Mutating a nanobody against a putative quinol monooxygenase

The target is a putative quinol monooxygenase from Solimonas.

Target sequence: MSLTHLAFVLAKPDCTGPLAARIAELAVEAAGEPGCIEFTIHQSSDDPALWFLYSSWQSAEALAEHLEHGSGRHFAEASGGLLEESMDVHSFIRRRPLRADTLAIAA

Starting nanobody (VHH), numbered sequentially along the chain: QVQLVESGGGLVQPGGSLRLSCAASGITFSIYAVGWYRQAPGKQRELVARSYYDGSTNYADSVKGRFTISRDNDKSTVYLQMNSLKPEDTAVYYCNIVTYNSGGGTFRASWGQGTQVTVSS

Predicted structure:
């Protein structure tokens, strides 16, 4: 079952540049890890210190490997001193609509 | 559609050498990284070597000094030279490439199907 992972990170004052560099490295590394479907990075239009990181993973196991042993762990270690506050992270399951209107076309 | 084909695997004795190739076709986006991963029976797939767009490289500690990643942009091919092979290097080896689609702001990887390397006396 695929998972969506969202992370919000906020740089300390005068750490915006270093954080952006670590984020770019993370995106390239994570995209190449087994089970990563895609990775996108977003800088806030209102606050250059704020970033939103989106990634999609083929399984919970792939996401866990990324976070525990892969580039996610490395990023957490490399960015810890750069952040104003702890990363705000969430995992999501992609859901089908609760009801699909299938037309009985011929029936 | 991007296609990656690995070749060059086989059976080799300890201390031997192999050169893996990964031929790429159908690439339409910017390439940010190319890499080799391996998966031994009962283990997770692990990074072996990666080469980045700026020419820098990264190697797993277990292969440093023995393996060399290289590429030939004219042939769209990535290589892994494996020297001083050990039984612990026995695995299926996969190549991948990381591309960036500027239209959607997306990093993605394409993977090959793998080539078997067996190091046994």
């Amino acid at each position: 079952m695929s998972l969506t992972h969202l992370a919000f990170v906020l740089a300390k004052p005068d750490c915006t540049g270093p954080l952006a560099a670590r984020i770019a490295e993370l995106a390239v590394e994570a995209a190449g890890e087994p089970g990563c479907i895609e990775f996108t990075i977003h800088q806030s239009s209102d606050d250059p210190a704020l970033w939103f990181l989106y990634s999609s993973w083929q399984s919970a196991e792939a996401l866990a490997e990324h976070l525990e042993h892969g580039s996610g762990r490395h990023f957490a270690e490399a960015s810890g001193g750069l952040l104003e506050e702890s990363m705000d992270v969430h995992s999501f399951i992609r859901r089908r609509p609760l009801r699909a209107d299938t037309l009985a076309i011929a029936a | 559609q991007v296609q990656l084909v690995e070749s060059g695997g086989g059976l080799v004795q300890p201390g031997g050498s192999l050169r893996l190739s990964c031929a790429a076709s159908g690439i339409t986006f910017s390439i940010y990284a190319v890499g080799w991963y391996r998966q031994a029976p009962g283990k997770q797939r692990e990074l072996v070597a990666r080469s980045y767009y700026d020419g820098s490289t990264n190697y797993a500690d277990s292969v440093k000094g023995r393996f060399t990643i290289s590429r030939d942009n004219d042939k769209s091919t990535v290589y892994l030279q494996m020297n001083s092979l050990k039984p612990e290097d026995t695995a299926v080896y996969y190549c991948n490439i990381v591309t960036y689609n500027s239209g959607g702001g997306t990093f993605r990887a394409s993977w090959g199907q793998g080539t078997q390397v067996t190091v046994s006396s």

All structures and binding outcomes described here are computational predictions, and none has been measured.

Trial 1. R50M and T106N change both sides of the nanobody's binding surface. Its Arg50, in CDR2, lies against the target's helical Glu29 and forms a salt bridge with it, while Thr106, in CDR3, rests on the target's strand residues Glu38 and Thr40. The variant ranks far worse than the starting design, our baseline, and cannot be placed confidently on the target. Losing the charge pair is a plausible cause, though the more polar asparagine could also contribute.

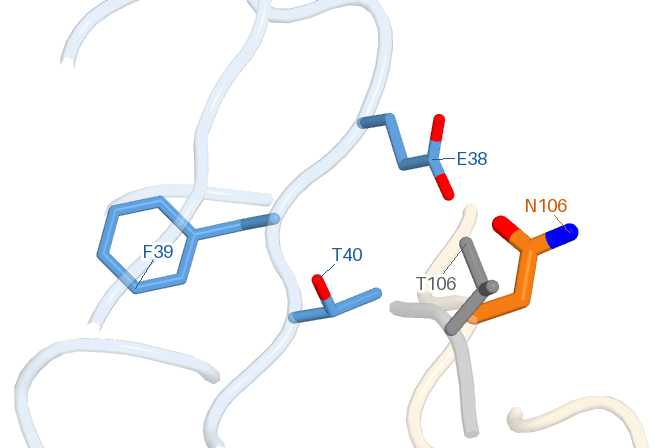
T106N beside target Glu38, Phe39 and Thr40, with the old side chain gray, the new one orange and the target's residues blue. The close-ups each come from a single predicted structure, whose polar contacts are dashed; the text goes by what most predictions agree on, which may be fewer bonds.

Trial 2. A33S adds a hydroxyl to a CDR1 alanine that only grazes target Val28, and R50Y puts an aromatic ring in place of the arginine paired with Glu29. This also ranks far worse, with no dependable binding mode. Tyrosine can donate a hydrogen bond but has no positive charge, which may be the problem. The serine's share is unknown.

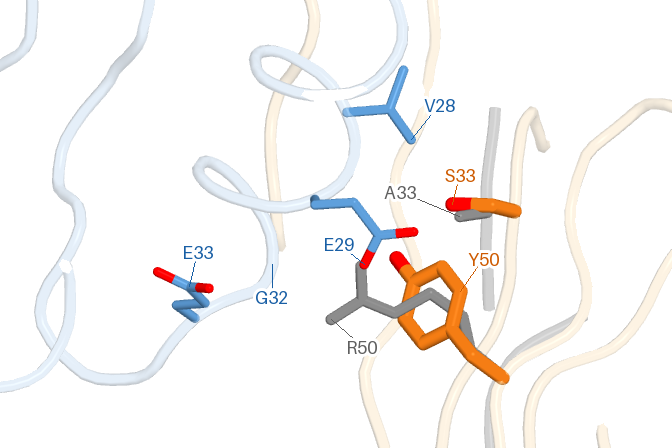
R50Y and A33S, laid onto the earlier design's pose, near target Val28, Glu29, Gly32 and Glu33.

Trial 3. V98T and G105E both fall in CDR3, where Val98 packs against Val28 and Ala31 of the target helix and Gly105 skims the strand from Phe39 to Ile41. The pair ranks far worse, and the pose becomes uncertain. Threonine keeps valine's shape but brings a hydroxyl to a nonpolar patch, while glutamate adds bulk and charge close to the strand. Either could be responsible.

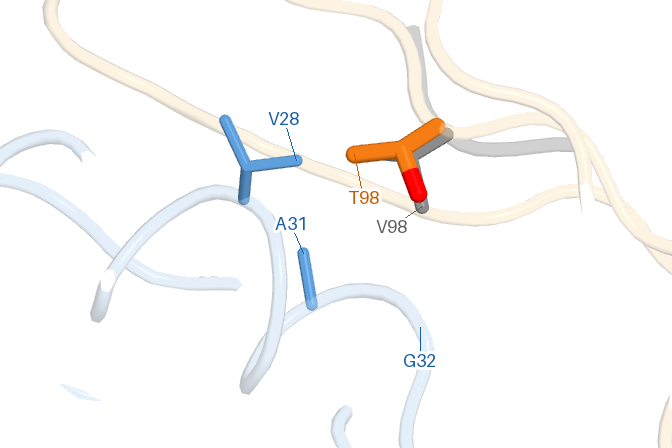
V98T with target Val28, Ala31 and Gly32.

Trial 4. Next come N96T and F107L, also in CDR3. Asn96 hydrogen-bonds to the backbone of target Gly32. Phe107 lays its ring on the target's Ala27 and Val28, and its main chain hydrogen-bonds to that of Phe39. The result ranks far worse, without a reliable complex to inspect. Threonine may be too short to reach Gly32, and leucine may cover the helix less well than a flat ring.

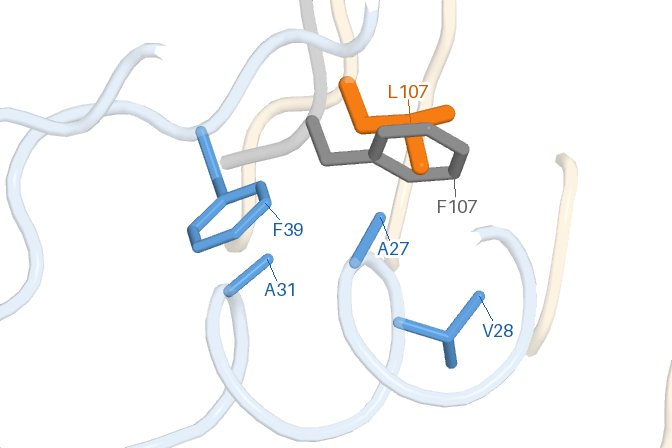
F107L among target Ala27, Val28, Ala31 and Phe39.

Trial 5. F107V alone shrinks the nanobody side chain that sits on target Ala27 and Val28. It ranks far worse, and no convincing pose emerges. Valine could in principle keep the main-chain hydrogen bond to target Phe39, so the loss points to the ring itself, which probably anchors CDR3 between helix and strand.

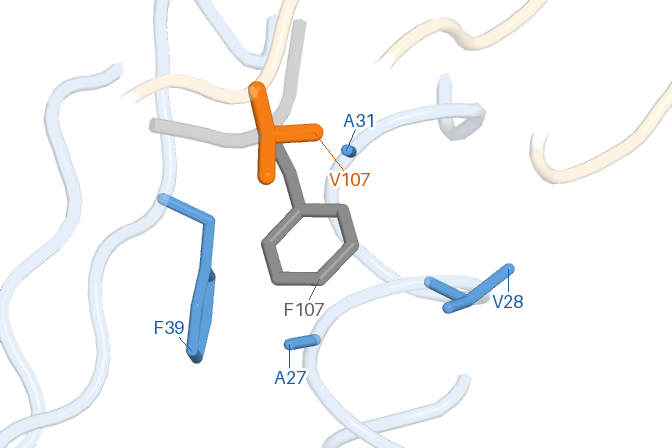
F107V, superposed on the earlier design's pose, with target Ala27, Val28, Ala31 and Phe39.

Trial 6. R50G removes the side chain that pairs with target Glu29, and F107W enlarges the ring against Ala27 and Val28. Together they rank far worse, leaving the nanobody's position unresolved. The indole may be too big for this spot, but with the salt bridge also ruled out, we cannot judge tryptophan separately.

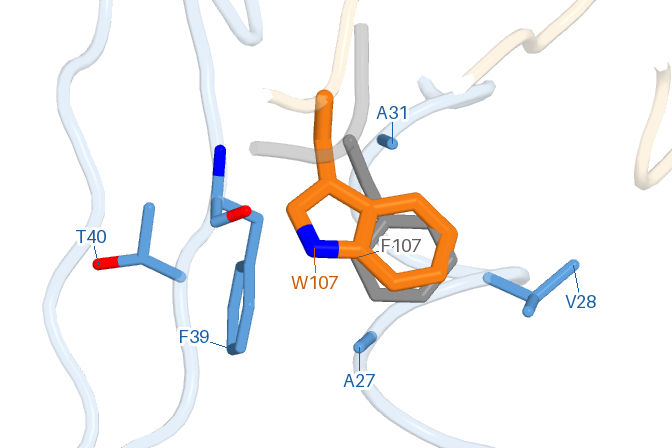
F107W, overlaid on the earlier design's pose, near target Ala27, Val28, Ala31, Phe39 and Thr40.

Trial 7. R50N puts a short, neutral amide in place of the arginine at target Glu29, and F107V again replaces the ring on Ala27 and Val28. The variant ranks far worse and has no trustworthy pose. F107V does that much by itself, so we learn little about asparagine.

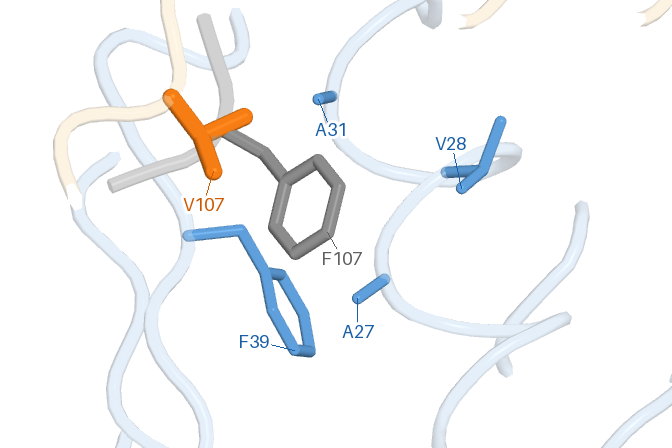
F107V in this double mutant, laid onto the earlier design's pose, beside target Ala27, Val28, Ala31 and Phe39.

Trial 8. Y52R changes a CDR2 tyrosine that packs on target Val28 and Glu29 and hydrogen-bonds to the latter. With it comes R108K, at a CDR3 arginine that lies along target Glu38 and pairs with its charge. This ranks worse. Arg52 gains a salt bridge to Glu29 but gives up the tyrosine's packing, and Lys108 touches Glu38 without forming a salt bridge. The new charge pair apparently does not repay those combined losses.

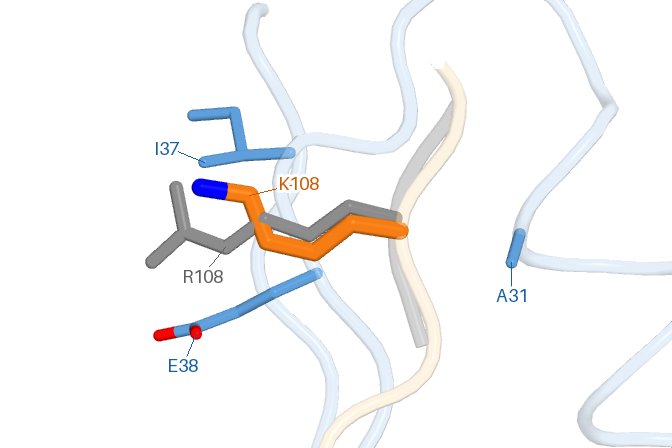
R108K next to target Ala31, Ile37 and Glu38.

Trial 9. G105I places a branched hydrophobic side chain where CDR3 just brushes target Phe39, Thr40 and Ile41. On its own it ranks far worse, and the model no longer settles on a pose. The loop may need glycine's small size or backbone freedom here, which would also fit the glutamate result in trial 3.

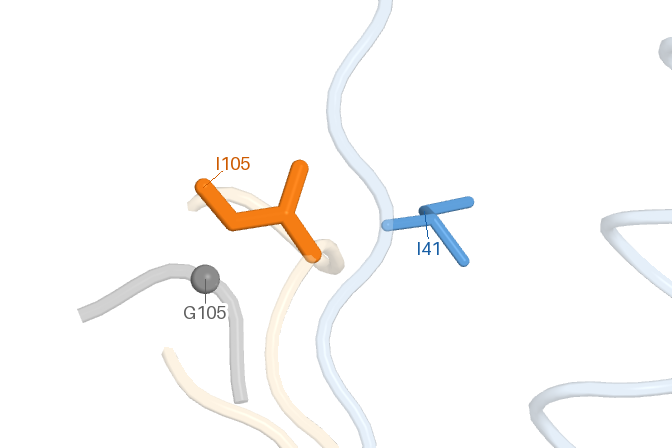
G105I alongside target Ile41.

Trial 10. G105E and T106H enlarge neighboring CDR3 residues, the glycine that skims the target strand and the threonine on its Glu38 and Thr40. The combination ranks far worse, again without a credible placement. Every replacement of Gly105 has gone this way, so the glutamate could be enough to explain it, whatever histidine does.

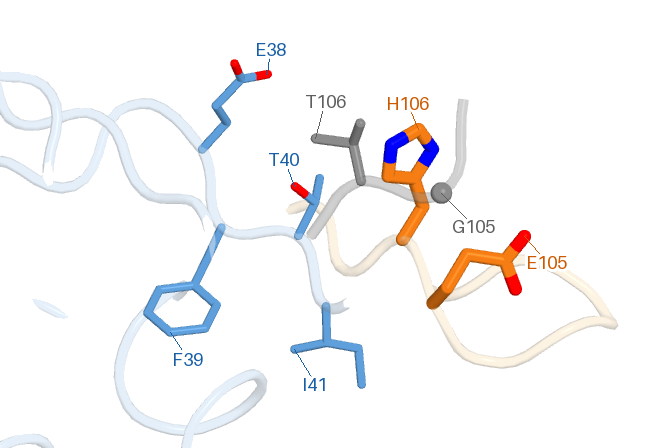
T106H and G105E along target Glu38, Phe39, Thr40 and Ile41.

Trial 11. Y32F takes the hydroxyl off a CDR1 tyrosine that packs on target Val28, while R50L makes the partner of Glu29 nonpolar. The design ranks far worse, and its docking is uncertain. Y32F is the milder change chemically, so suspicion falls on the missing charge, as in the other variants with a neutral residue at nanobody position 50.

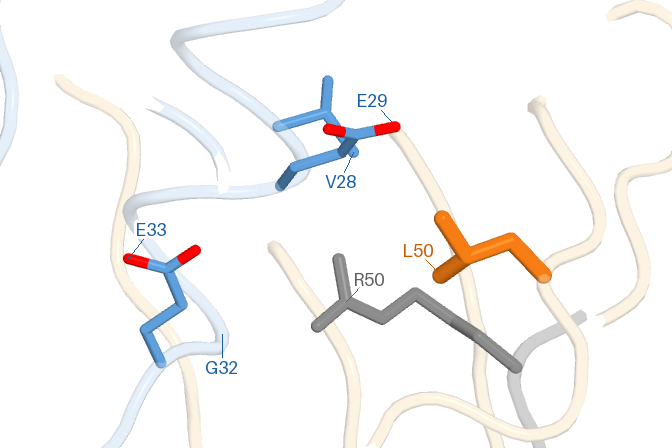
R50L near target Val28, Glu29, Gly32 and Glu33.

Trial 12. A109I enlarges a CDR3 alanine in glancing contact with target Ala31 and Gly32. This single mutation ranks far worse and yields no firm pose. A light contact need not mean spare room, and isoleucine probably crowds the end of the helix or distorts the loop.

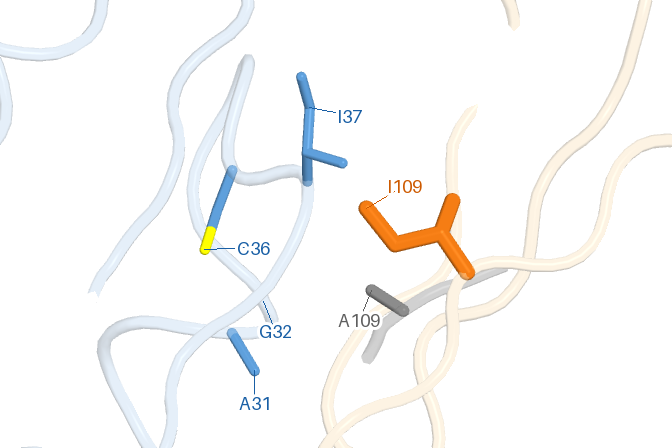
A109I with target Ala31, Gly32, Cys36 and Ile37.

Trial 13. Y32L swaps the CDR1 ring on target Val28 for a smaller aliphatic side chain. It ranks better and becomes the baseline. Leu32 packs on the same valine, so the contacts alone do not explain the gain. Leucine may simply fit that small hydrophobic surface more comfortably than a rigid ring.

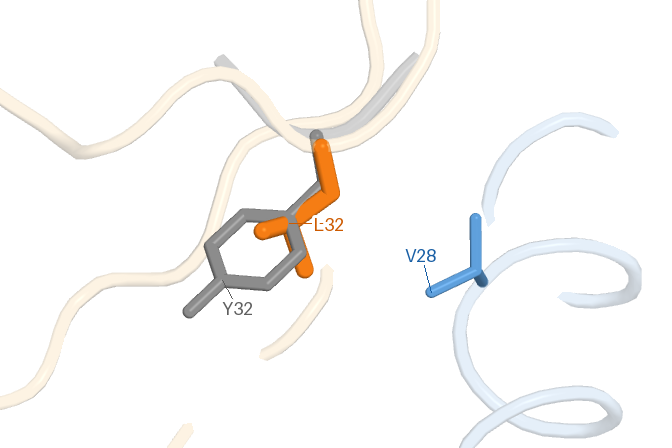
Y32L against target Val28.

Trial 14. On the Leu32 baseline, Y52W replaces the tyrosine that packs on target Val28 and Glu29 and hydrogen-bonds to the glutamate. The variant ranks far worse. Trp52 still lies against both residues, but the hydrogen bond is gone. Recalling that arginine offered a polar contact without the packing, I infer that this position is best served by both together.

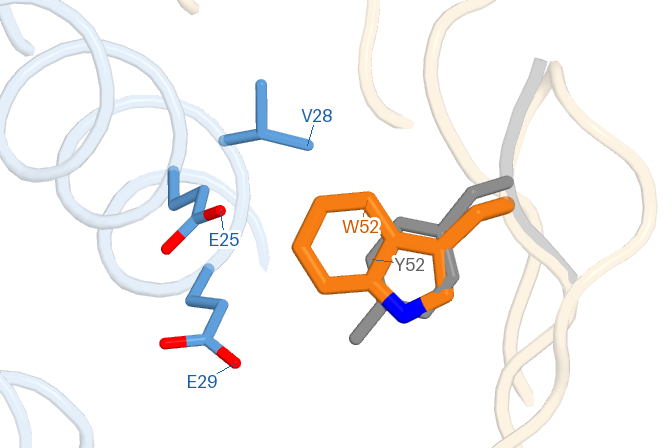
Y52W beside target Glu25, Val28 and Glu29.

Trial 15. R50K and T106V are made together. In the current baseline, Arg50 packs and forms a salt bridge with target Glu29 and also hydrogen-bonds to the backbone of Val28, while Thr106 sits on target Glu38 and Thr40. The pair ranks better, and both mutations are carried forward. Lys50 retains only the salt bridge, suggesting that charge is what counts there. Val106 keeps threonine's branched shape and its packing partners, so the hydroxyl seems dispensable. Which mutation brings the gain remains open.

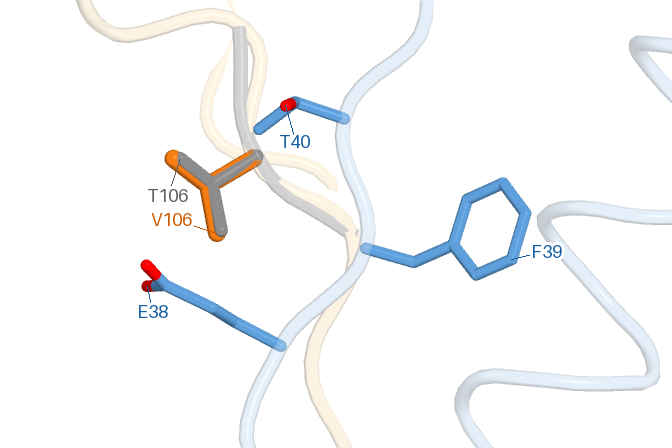
T106V over target Glu38, Phe39 and Thr40.

Trial 16. L32Y restores tyrosine where leucine meets target Val28, and F107G deletes a ring that now packs on the target's Ala27, Val28, Phe39 and Ile41. This ranks far worse than the new baseline, with no well-defined complex. Tyr32 is compatible with a pose in the starting design, so emptying the hydrophobic space around nanobody position 107 is the likelier cause.

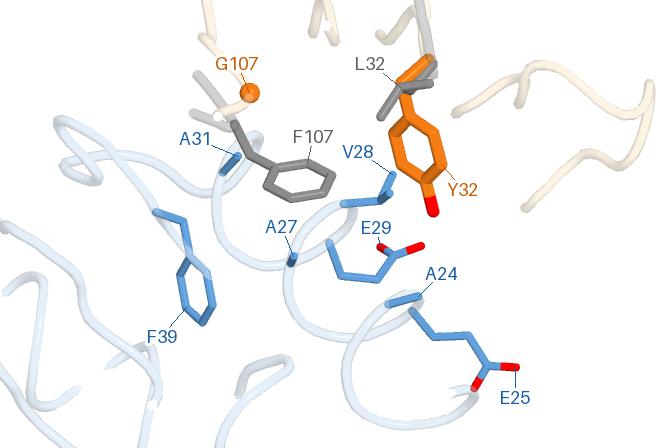
F107G and L32Y, laid onto the earlier design's pose, with target residues including Ala27, Val28, Ala31 and Phe39.

Trial 17. L32F puts a ring at the CDR1 contact with target Val28, and N96I replaces the asparagine that hydrogen-bonds to the backbone of Gly32. The variant ranks far worse and cannot be positioned reliably. Isoleucine's side chain cannot make that bond, which is a likely cost, although neither mutation is tested alone.

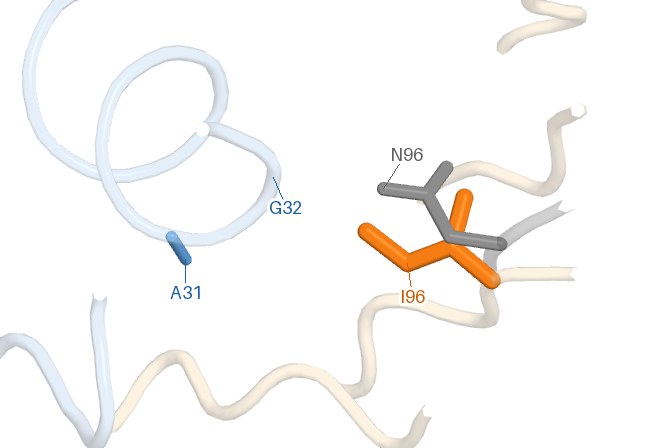
N96I near target Ala31 and Gly32.

Trial 18. G103E and G104T give side chains to two CDR3 glycines that have no persistent contact with the target. The design ranks better, and both mutations are kept. Neither Glu103 nor Thr104 makes a steady contact either, so the interface offers no direct explanation. Replacing glycines may restrict the loop and favor its bound shape.

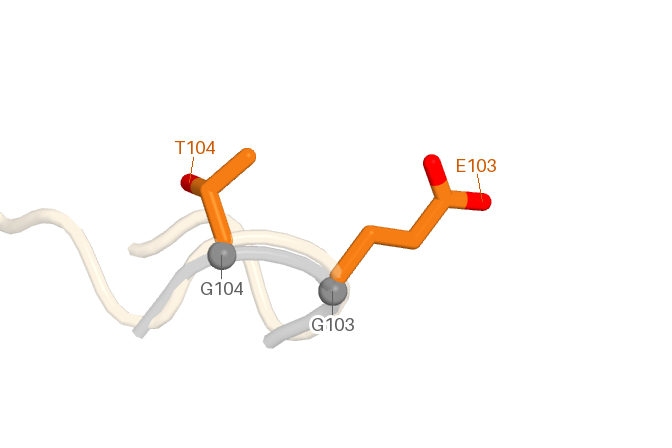
G103E and G104T, with no target residue close enough to be drawn.

The best design overall is the one from trial 18, carrying Y32L, R50K, G103E, G104T and T106V. It ranks far better than the start and has a confidently predicted interface.

Final sequence: QVQLVESGGGLVQPGGSLRLSCAASGITFSILAVGWYRQAPGKQRELVAKSYYDGSTNYADSVKGRFTISRDNDKSTVYLQMNSLKPEDTAVYYCNIVTYNSETGVFRASWGQGTQVTVSS

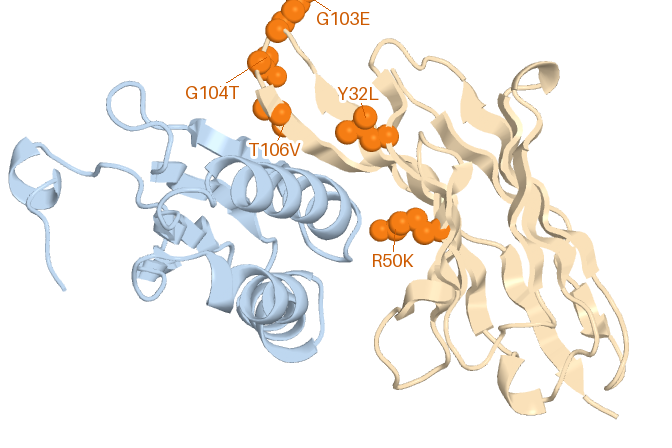
The final complex, with the target pale blue, the nanobody pale orange and the side chains that differ from the start as orange spheres.

For this target, the predictions favor a binder that covers the helix around Val28 and the nearby strand, with a positive charge on either flank. Nanobody Phe107 bridges the two elements, packing on target Ala27, Val28, Phe39 and Ile41 and pairing with the Phe39 backbone. The binder's Leu32 and Val98 add compact hydrophobic contacts on the helix, and Val106 rests on target Thr40. Target Glu29 is best met by a cation at binder position 50, lysine in the best design, together with the ring and hydroxyl of Tyr52. On the other flank, the binder's Arg108 forms a salt bridge with target Glu38 and a hydrogen bond to the Ile37 backbone.

The binder's Asn96 and framework Tyr37 hydrogen-bond to the backbone of target Gly32, while Tyr37, Arg45 and Trp111 pack on target Pro34, although these framework positions are never varied. Single mutations argue most clearly against shrinking the binder's Phe107, putting tryptophan at its position 52, or adding bulk at Gly105 or Ala109. Neutral residues at position 50 and replacements of Asn96 or Val98 also look unfavorable, though that evidence comes only from double mutants.